# Reading an antibody interface on ribosomal protein uS10, swap by swap

The target is small ribosomal subunit protein uS10 from Lachnoclostridium phytofermentans: MANQVMRITLKAYDHHLIDASAGKIIETVKKTGSKVSGPVPLPTKKEIVTVLRAVHKYKDSREQFEQRTHKRLIDIIAPTQKTVDALSRLEMPAGVYIDIKMKAK

The starting binder is an antibody Fv: VH: QVQLVQSGAEVKKPGSSVKVSCKASGYSFTSYDISWVRQAPGQGLEYLGYINVYKDKTNYNDKFKGRVTITADKSTSTAYMELSSLRSEDTAVYYCARGFILSNPWDMDVWGQGTMVTVSS VL: DVVMTQSPLSLPVTLGQPASISCRSSQSVQNPFGDTYLYWFQQRPGQSPRRLIYKNFNRDSGVPDRFSGSGSGTDFTLKISRVEAEDVGVYYCMQARKSPVTFGQGTKLEIK

Structure prediction before any mutation:
């Protein structure tokens, strides 16, 4: 436990949501006395989604939409039990995905 | 040391109920979900359900048709699984396992030692 | 329910040789962001299961680096680069993407 790093990866389609969520996490970590690194923005993943539109019941109407996946990394160095407890009580909005890994430092 | 220590082996008759305990130590009980998994002799693993200890909310495998009840007592850091209307096919080792609430309730990073439940006439 | 199918079900291996265990799911176990909810457990004789790999690519603390997970979509593999005597046991894959959580049938690894 003493050399563990908790790495939190946030993913969302809405950058306002991800930045607000990252802020909540960082504030919680600092208030509970653990060291934190980040948030580090990772490259935004872009996806093109092609949709056929039936505007007049005739074929071959197409539109393309860009869907962006925003990513943020937060590392918590040797998180205390108080930090883990506080994080476990956070409520994240729908649309923000959280992935947590424990790494040796 | 993080541990999940389960209650002892039980022998039950068909139609009765069994309640298995899982006492947590070495970590904050309310920060982790508790899942229950069983293993019939010589067989694989089967999921029963979990409880979100902090919110006191459960999720059950529909296969058990309401026969399973999972509870938790925060004051004793103990989770319970009760299986009713026991049948011979319920003979199995029953395990508890934890998962961090913010990650995935089914992470199952730490397991109890298992509780043998034998259902026989 | 997501069906998890392991092969082989029995795997005799010579000490020091590699081993591979396949796990296939009946539907994708990835979320829209590509995170993979595929887990590997080891059950030594007479013991509780022990998590080896979580979310397909992440080795647990204390798990030797000879263990690795790979694959995507519906096809996954646990590899042991050099089998040691302590690796004897049954290996299970598990999906945690959709409730109910489901396990593969298990693969019994034995030393020849």

Binder residues are labelled heavy or light, and all others belong to the target. Numbering is sequential along each chain rather than by an antibody scheme. All structures and binding effects here are model predictions, so experiments might show something different.

The site spans a helix and neighbouring strands. Along the helix, heavy Ser28, Thr30 and Ser31 supply hydrogen bonds to target Asp85, Ser88 and Arg89. Heavy Phe100 and Leu102 cover a largely nonpolar patch between helix and strand. The light chain lies against target Tyr97 and forms salt bridges with Lys11 and Asp99.

Each round alters the best design so far, called the template.

## Round 1: heavy p.Leu102Tyr/light p.Tyr37Val

Basically, this pair pushes predicted binding sharply downward. In the template, heavy Leu102 nestles against target Leu87, Ile98 and Ile100, while light Tyr37 touches and hydrogen-bonds to target Tyr97. The variant cannot be placed reliably. Tyrosine may crowd the nonpolar patch, and valine lacks a hydroxyl, but either swap could be responsible.

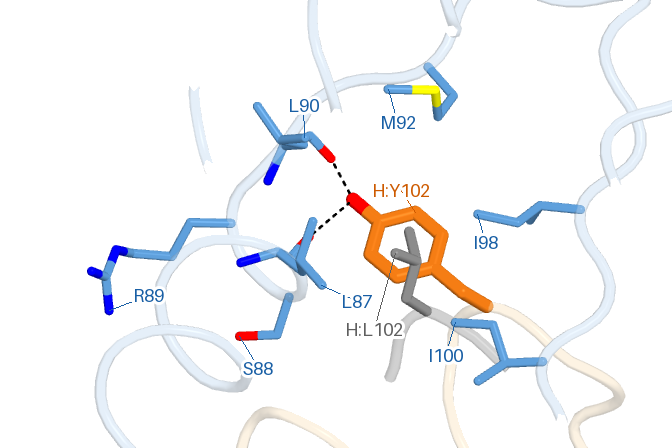
Heavy p.Leu102Tyr is shown with the old side chain gray, the new one orange, and target residues including Leu87, Ile98 and Ile100 blue. Here and below, any dashes link polar atoms that lie close in one sampled model; the discussion ignores those that don't recur across predictions.

## Round 2: light p.Phe33Glu

Relative to the template, light p.Phe33Glu is predicted to bind far worse. The phenylalanine in CDR-L1 rests on target Lys11, Ala12, Tyr13, Thr69 and Tyr97, and glutamate yields no convincing complex. Burying a carboxylate means stripping away its water, a cost this surface probably cannot repay despite its lysine.

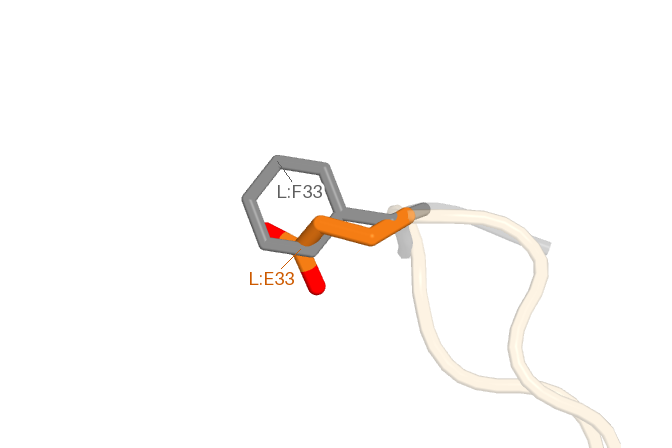
Light p.Phe33Glu is shown with the old binder laid onto the new pose and no target residue close enough to draw.

## Round 3: heavy p.Ser103Asp/light p.Asp35Met

As for these swaps, the binder ends up binding slightly better in the model, and both enter the template. Light Asp35 forms a salt bridge with target Lys11 but sits near the like-charged Asp99. Methionine trades both for broader packing across target Lys11, Tyr97, Ile98 and Asp99, while light Tyr37 loses its hold on target Tyr97.

Heavy Asp103 keeps serine's contact with target Ile100 but brings its own negative charge near Asp99. These trade-offs may explain why the gain is small.

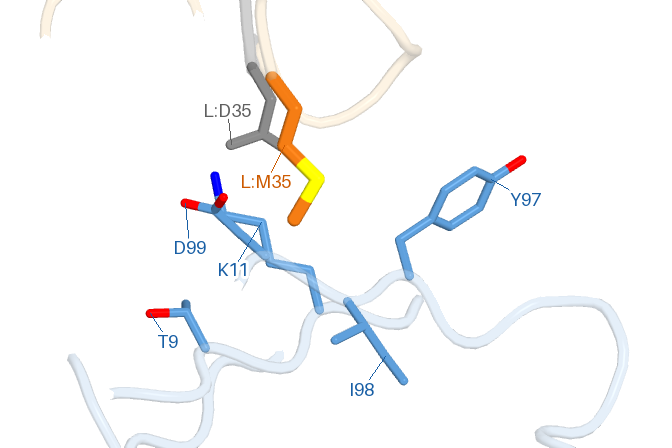
Light p.Asp35Met is shown with target Thr9, Lys11, Tyr97, Ile98 and Asp99.

## Round 4: light p.Lys55Tyr/light p.Asn58Met

Basically, these CDR-L2 swaps send computed binding steeply downward. Light Lys55 normally pairs with target Asp99, and light Asn58 hydrogen-bonds to target Lys101. No dependable pose emerges, plausibly because the replacements remove polar partners from a charged stretch of strand.

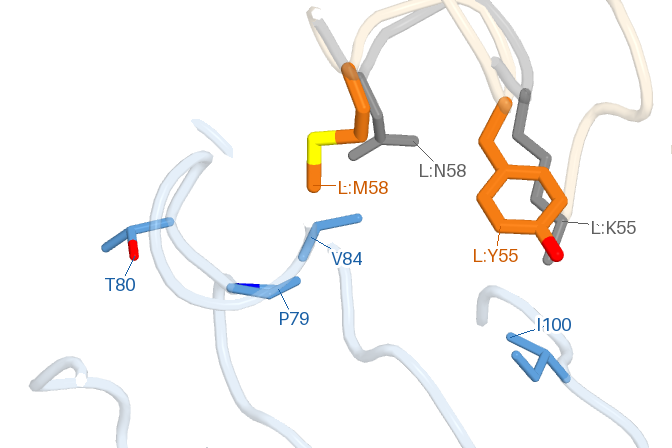
Light p.Lys55Tyr/light p.Asn58Met is shown with target Pro79, Thr80, Val84 and Ile100, the old binder overlaid on the new pose.

## Round 5: heavy p.Phe100Tyr/heavy p.Asp103Val

Relative to the template, this CDR-H3 pair is expected to bind worse. Heavy Tyr100 keeps the ring's packing and adds hydrogen bonds to the backbone of target Val84 and Ser88. Heavy Val103 still touches target Ile100 and removes the repulsion with Asp99, and light Tyr54 gains a hydrogen bond to the backbone of target Met102.

However, heavy Leu102 loses target Ile98, and light Asn58 stops packing against target Lys101. The contacts do not clearly explain the decline, a reminder that extra hydrogen bonds guarantee nothing.

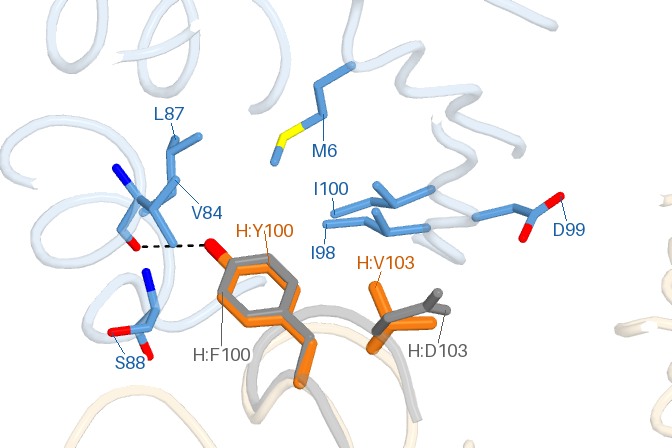
Heavy p.Phe100Tyr/heavy p.Asp103Val is shown with target residues including Val84, Ser88, Asp99 and Ile100.

## Round 6: light p.Asn31Ser

As for light p.Asn31Ser, the binder ends up with weaker predicted binding. Both side chains touch target Tyr97. Light Pro32 now packs there too, and heavy Tyr54 gains a hydrogen bond to target Arg89, but light Met35 slips off target Lys11. Asparagine may help shape the loop, though the contacts leave the cause unclear.

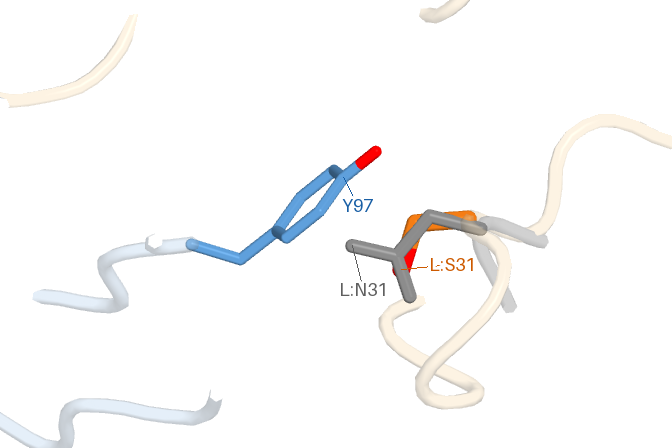
Light p.Asn31Ser is shown beside target Tyr97.

## Round 7: light p.Pro32Asn/light p.Lys55Leu

Basically, the pair drives modelled binding far downward, leaving no trustworthy pose. Light Pro32 only grazes target Tyr13 and Tyr97, but its ring may stiffen the loop. Leucine at light 55 cannot keep the salt bridge to target Asp99. Either loss could matter.

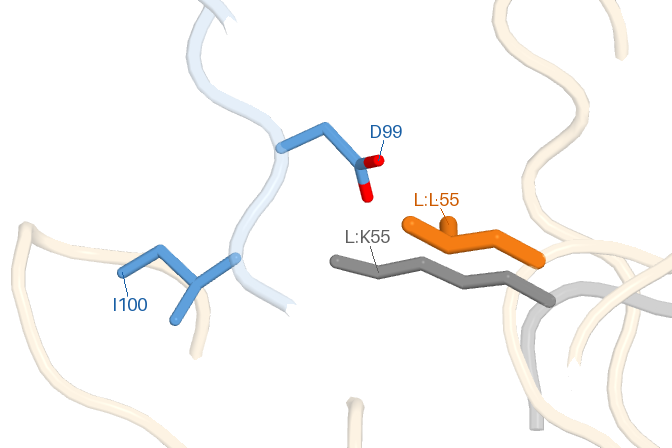
Light p.Lys55Leu is shown with target Asp99 and Ile100.

## Round 8: heavy p.Val53Thr/light p.Phe33Met

Relative to the template, this variant is predicted to bind better, and both swaps are carried forward. Heavy 53 makes no lasting target contact with either side chain. Light Met33 covers the same residues as phenylalanine and keeps the backbone hydrogen bond to target Lys11.

The new contacts lie elsewhere: heavy Leu102 reaches target Leu90, light Pro32 settles on target Tyr97, and light Tyr54 hydrogen-bonds to the backbone of target Met102. A flexible methionine might let the interface seat more closely, but this round alone cannot divide the credit.

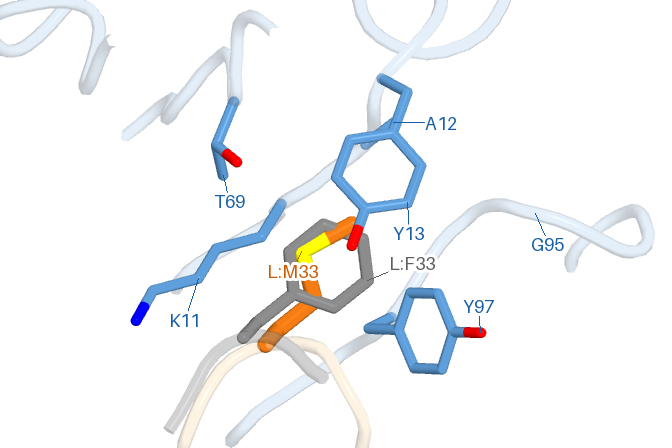
Light p.Phe33Met is shown with target Lys11, Ala12, Tyr13, Thr69, Gly95 and Tyr97.

## Round 9: heavy p.Tyr54Arg/heavy p.Asn104Asp

As for this pair, computed binding ends up far worse, with no reliable placement. Heavy Tyr54 lies against target Arg89, so arginine could put like charges together. Heavy Asn104 has no persistent target contact, but an acid beside heavy Asp103 might disturb the loop.

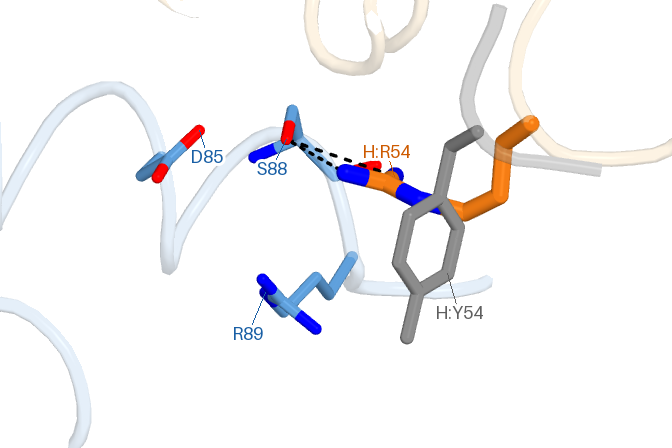
Heavy p.Tyr54Arg is shown with target Asp85, Ser88 and Arg89.

## Round 10: heavy p.Tyr54Gln/heavy p.Phe100Thr

Basically, replacing both rings pushes predicted binding a long way down. Heavy Tyr54 leans on target Arg89, and heavy Phe100 covers target Val84, Ser88 and Ile100. The variant finds no convincing pose, probably because smaller, polar side chains cannot supply the same broad packing surfaces.

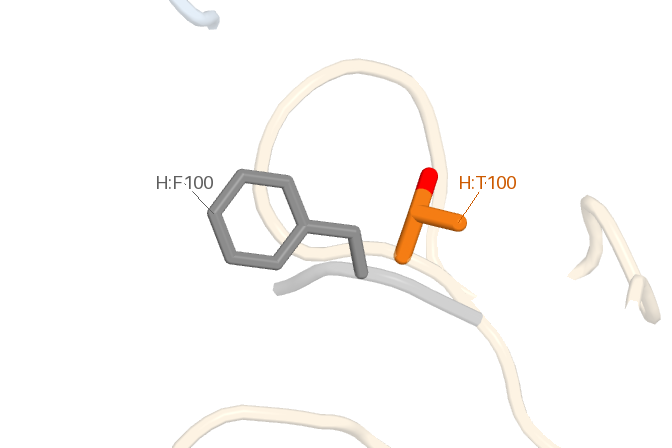
Heavy p.Phe100Thr is shown with the old binder overlaid on the new pose and no target residue within drawing range.

## Round 11: light p.Lys55Asn/light p.Asn58Glu

Relative to the template, this pair is expected to bind much worse. Light Glu58 exchanges a hydrogen bond to target Lys101 for salt bridges with Lys101 and Lys103. Light Asn55, however, merely brushes target Asp99, although light Asn56 picks up a hydrogen bond there.

Heavy Leu102 also loses target Leu90, and light Pro32 loses target Tyr97. The new bridges apparently cannot make up for the lost bridge and packing.

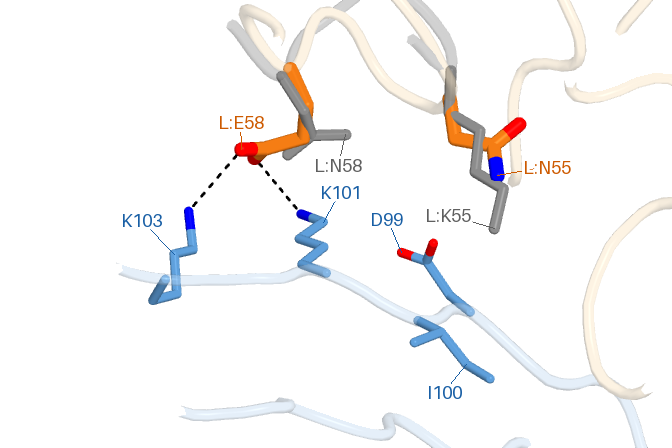
Light p.Lys55Asn/light p.Asn58Glu is shown with target Asp99, Ile100, Lys101 and Lys103.

## Round 12: light p.Met33Phe

As for restoring phenylalanine, the binder ends up binding worse in the model. Light 33 keeps its partners, but light Pro32 loses target Tyr97, and light Met35 loses target Ile98 and Asp99. Because heavy Thr53 stays, this comparison isolates a benefit of methionine, which perhaps leaves its neighbours more room to pack than a rigid ring does.

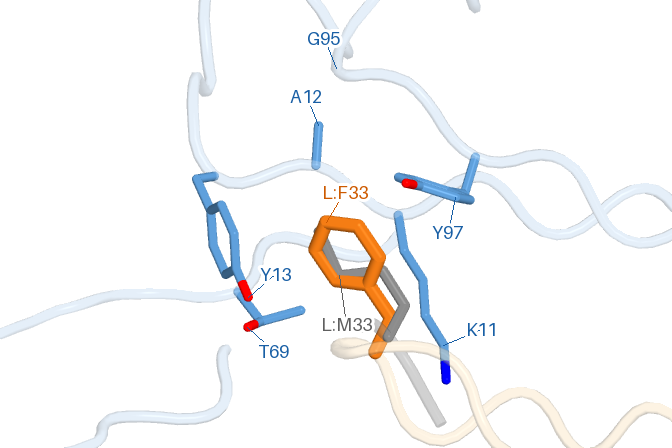
Light p.Met33Phe is shown with target residues including Lys11, Tyr13, Thr69 and Tyr97.

## Round 13: heavy p.Lys55His/light p.Asn58Lys

Basically, these swaps pull computed binding sharply downward, and the pose becomes uncertain. Mostly neutral histidine is a poor substitute in the salt bridge from heavy Lys55 to target Glu91. Lysine at light 58 could repel target Lys101, to which asparagine hydrogen-bonds. Both explanations are plausible.

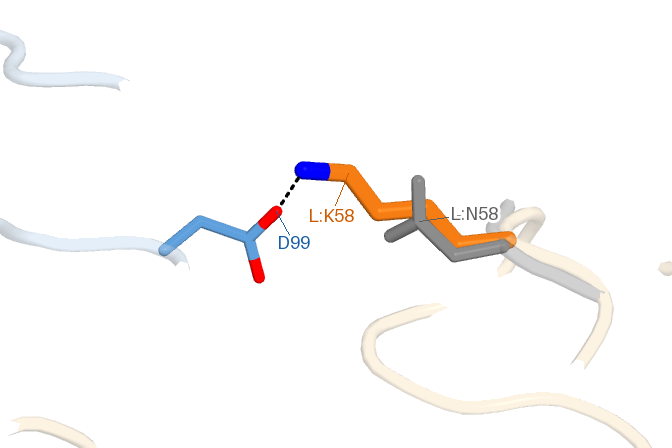
Light p.Asn58Lys is shown with target Asp99, the old binder overlaid on the new pose.

## Round 14: light p.Met33Asp

Relative to the template, light p.Met33Asp is predicted to bind far worse. Methionine fits among target Lys11, Tyr13, Tyr97 and their neighbours, whereas aspartate gives no credible complex. Together with glutamate in round 2, this suggests that the spot accepts nonpolar bulk and rejects acids.

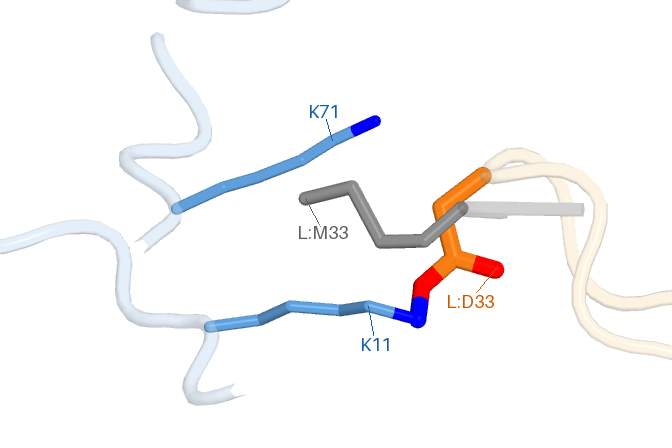
Light p.Met33Asp is shown with target Lys11 and Lys71, the old binder overlaid on the new pose.

## Round 15: heavy p.Ser28Thr

As for heavy p.Ser28Thr, predicted binding ends up better, and the swap joins the template. Threonine keeps serine's hydrogen bond to target Asp85 and also packs against it, while heavy Phe100 gains contact with target Leu87. The extra methyl group probably improves the fit without sacrificing the hydroxyl.

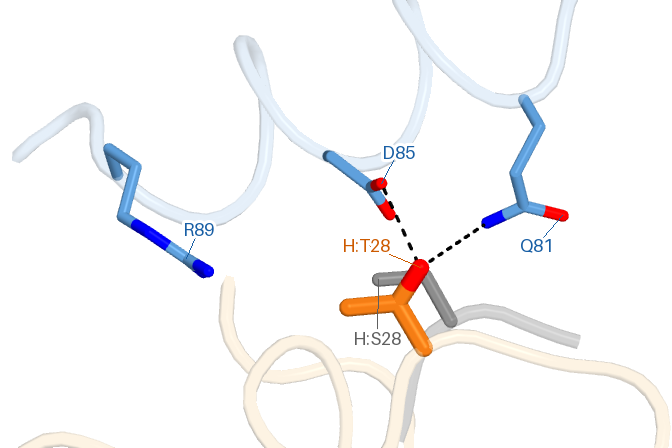
Heavy p.Ser28Thr is shown with target Gln81, Asp85 and Arg89.

## Round 16: heavy p.Ser31Lys

Basically, heavy p.Ser31Lys pushes modelled binding far downward. Serine hydrogen-bonds to target Asp85 and Ser88. Lysine could in principle pair with the aspartate, yet no reliable pose results, suggesting that it is too long for this close approach to the helix.

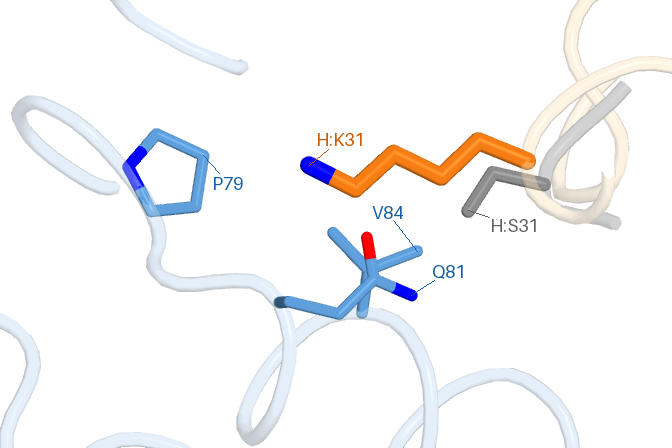
Heavy p.Ser31Lys is shown with target Pro79, Gln81 and Val84, the old binder overlaid on the new pose.

## The resulting design

The best design carries heavy p.Ser28Thr/p.Val53Thr/p.Ser103Asp and light p.Phe33Met/p.Asp35Met. It is predicted to bind far better than the start, with moderate confidence in the modelled interface.

Its sequence is: VH: QVQLVQSGAEVKKPGSSVKVSCKASGYTFTSYDISWVRQAPGQGLEYLGYINTYKDKTNYNDKFKGRVTITADKSTSTAYMELSSLRSEDTAVYYCARGFILDNPWDMDVWGQGTMVTVSS VL: DVVMTQSPLSLPVTLGQPASISCRSSQSVQNPMGMTYLYWFQQRPGQSPRRLIYKNFNRDSGVPDRFSGSGSGTDFTLKISRVEAEDVGVYYCMQARKSPVTFGQGTKLEIK

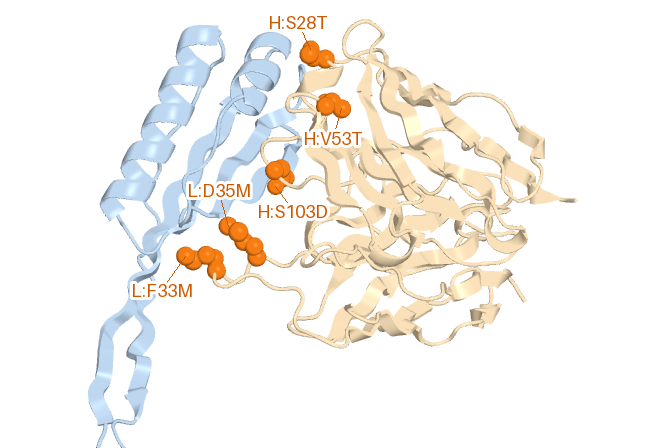
The whole complex is shown with the target pale blue, the binder pale orange, and side chains that differ from the start as orange spheres.

## What this target wants

Along the helix, the predictions favor small hydroxyl side chains facing target Asp85, Ser88 and Arg89: threonine at heavy 28 and 30, and serine at heavy 31. Heavy Tyr54 supplies a ring against target Arg89, while heavy Phe100 and Leu102 fill the nonpolar patch around target Leu87 and Ile100.

Near target Tyr97, they favor asparagine at light 31 and flexible, nonpolar methionine at light 33. Light Met35 also fits, though it entered with another swap. At the flanks, the favored design pairs heavy Lys55 with target Glu91 and light Lys55 with target Asp99, and keeps light Asn58 against target Lys101. Every variant changing those binder residues fares far worse in the model, although none changes one alone.

The predictions argue against acids at light 33 and lysine at heavy 31 and, less directly, against giving up aromatic packing or established salt bridges for new polar contacts.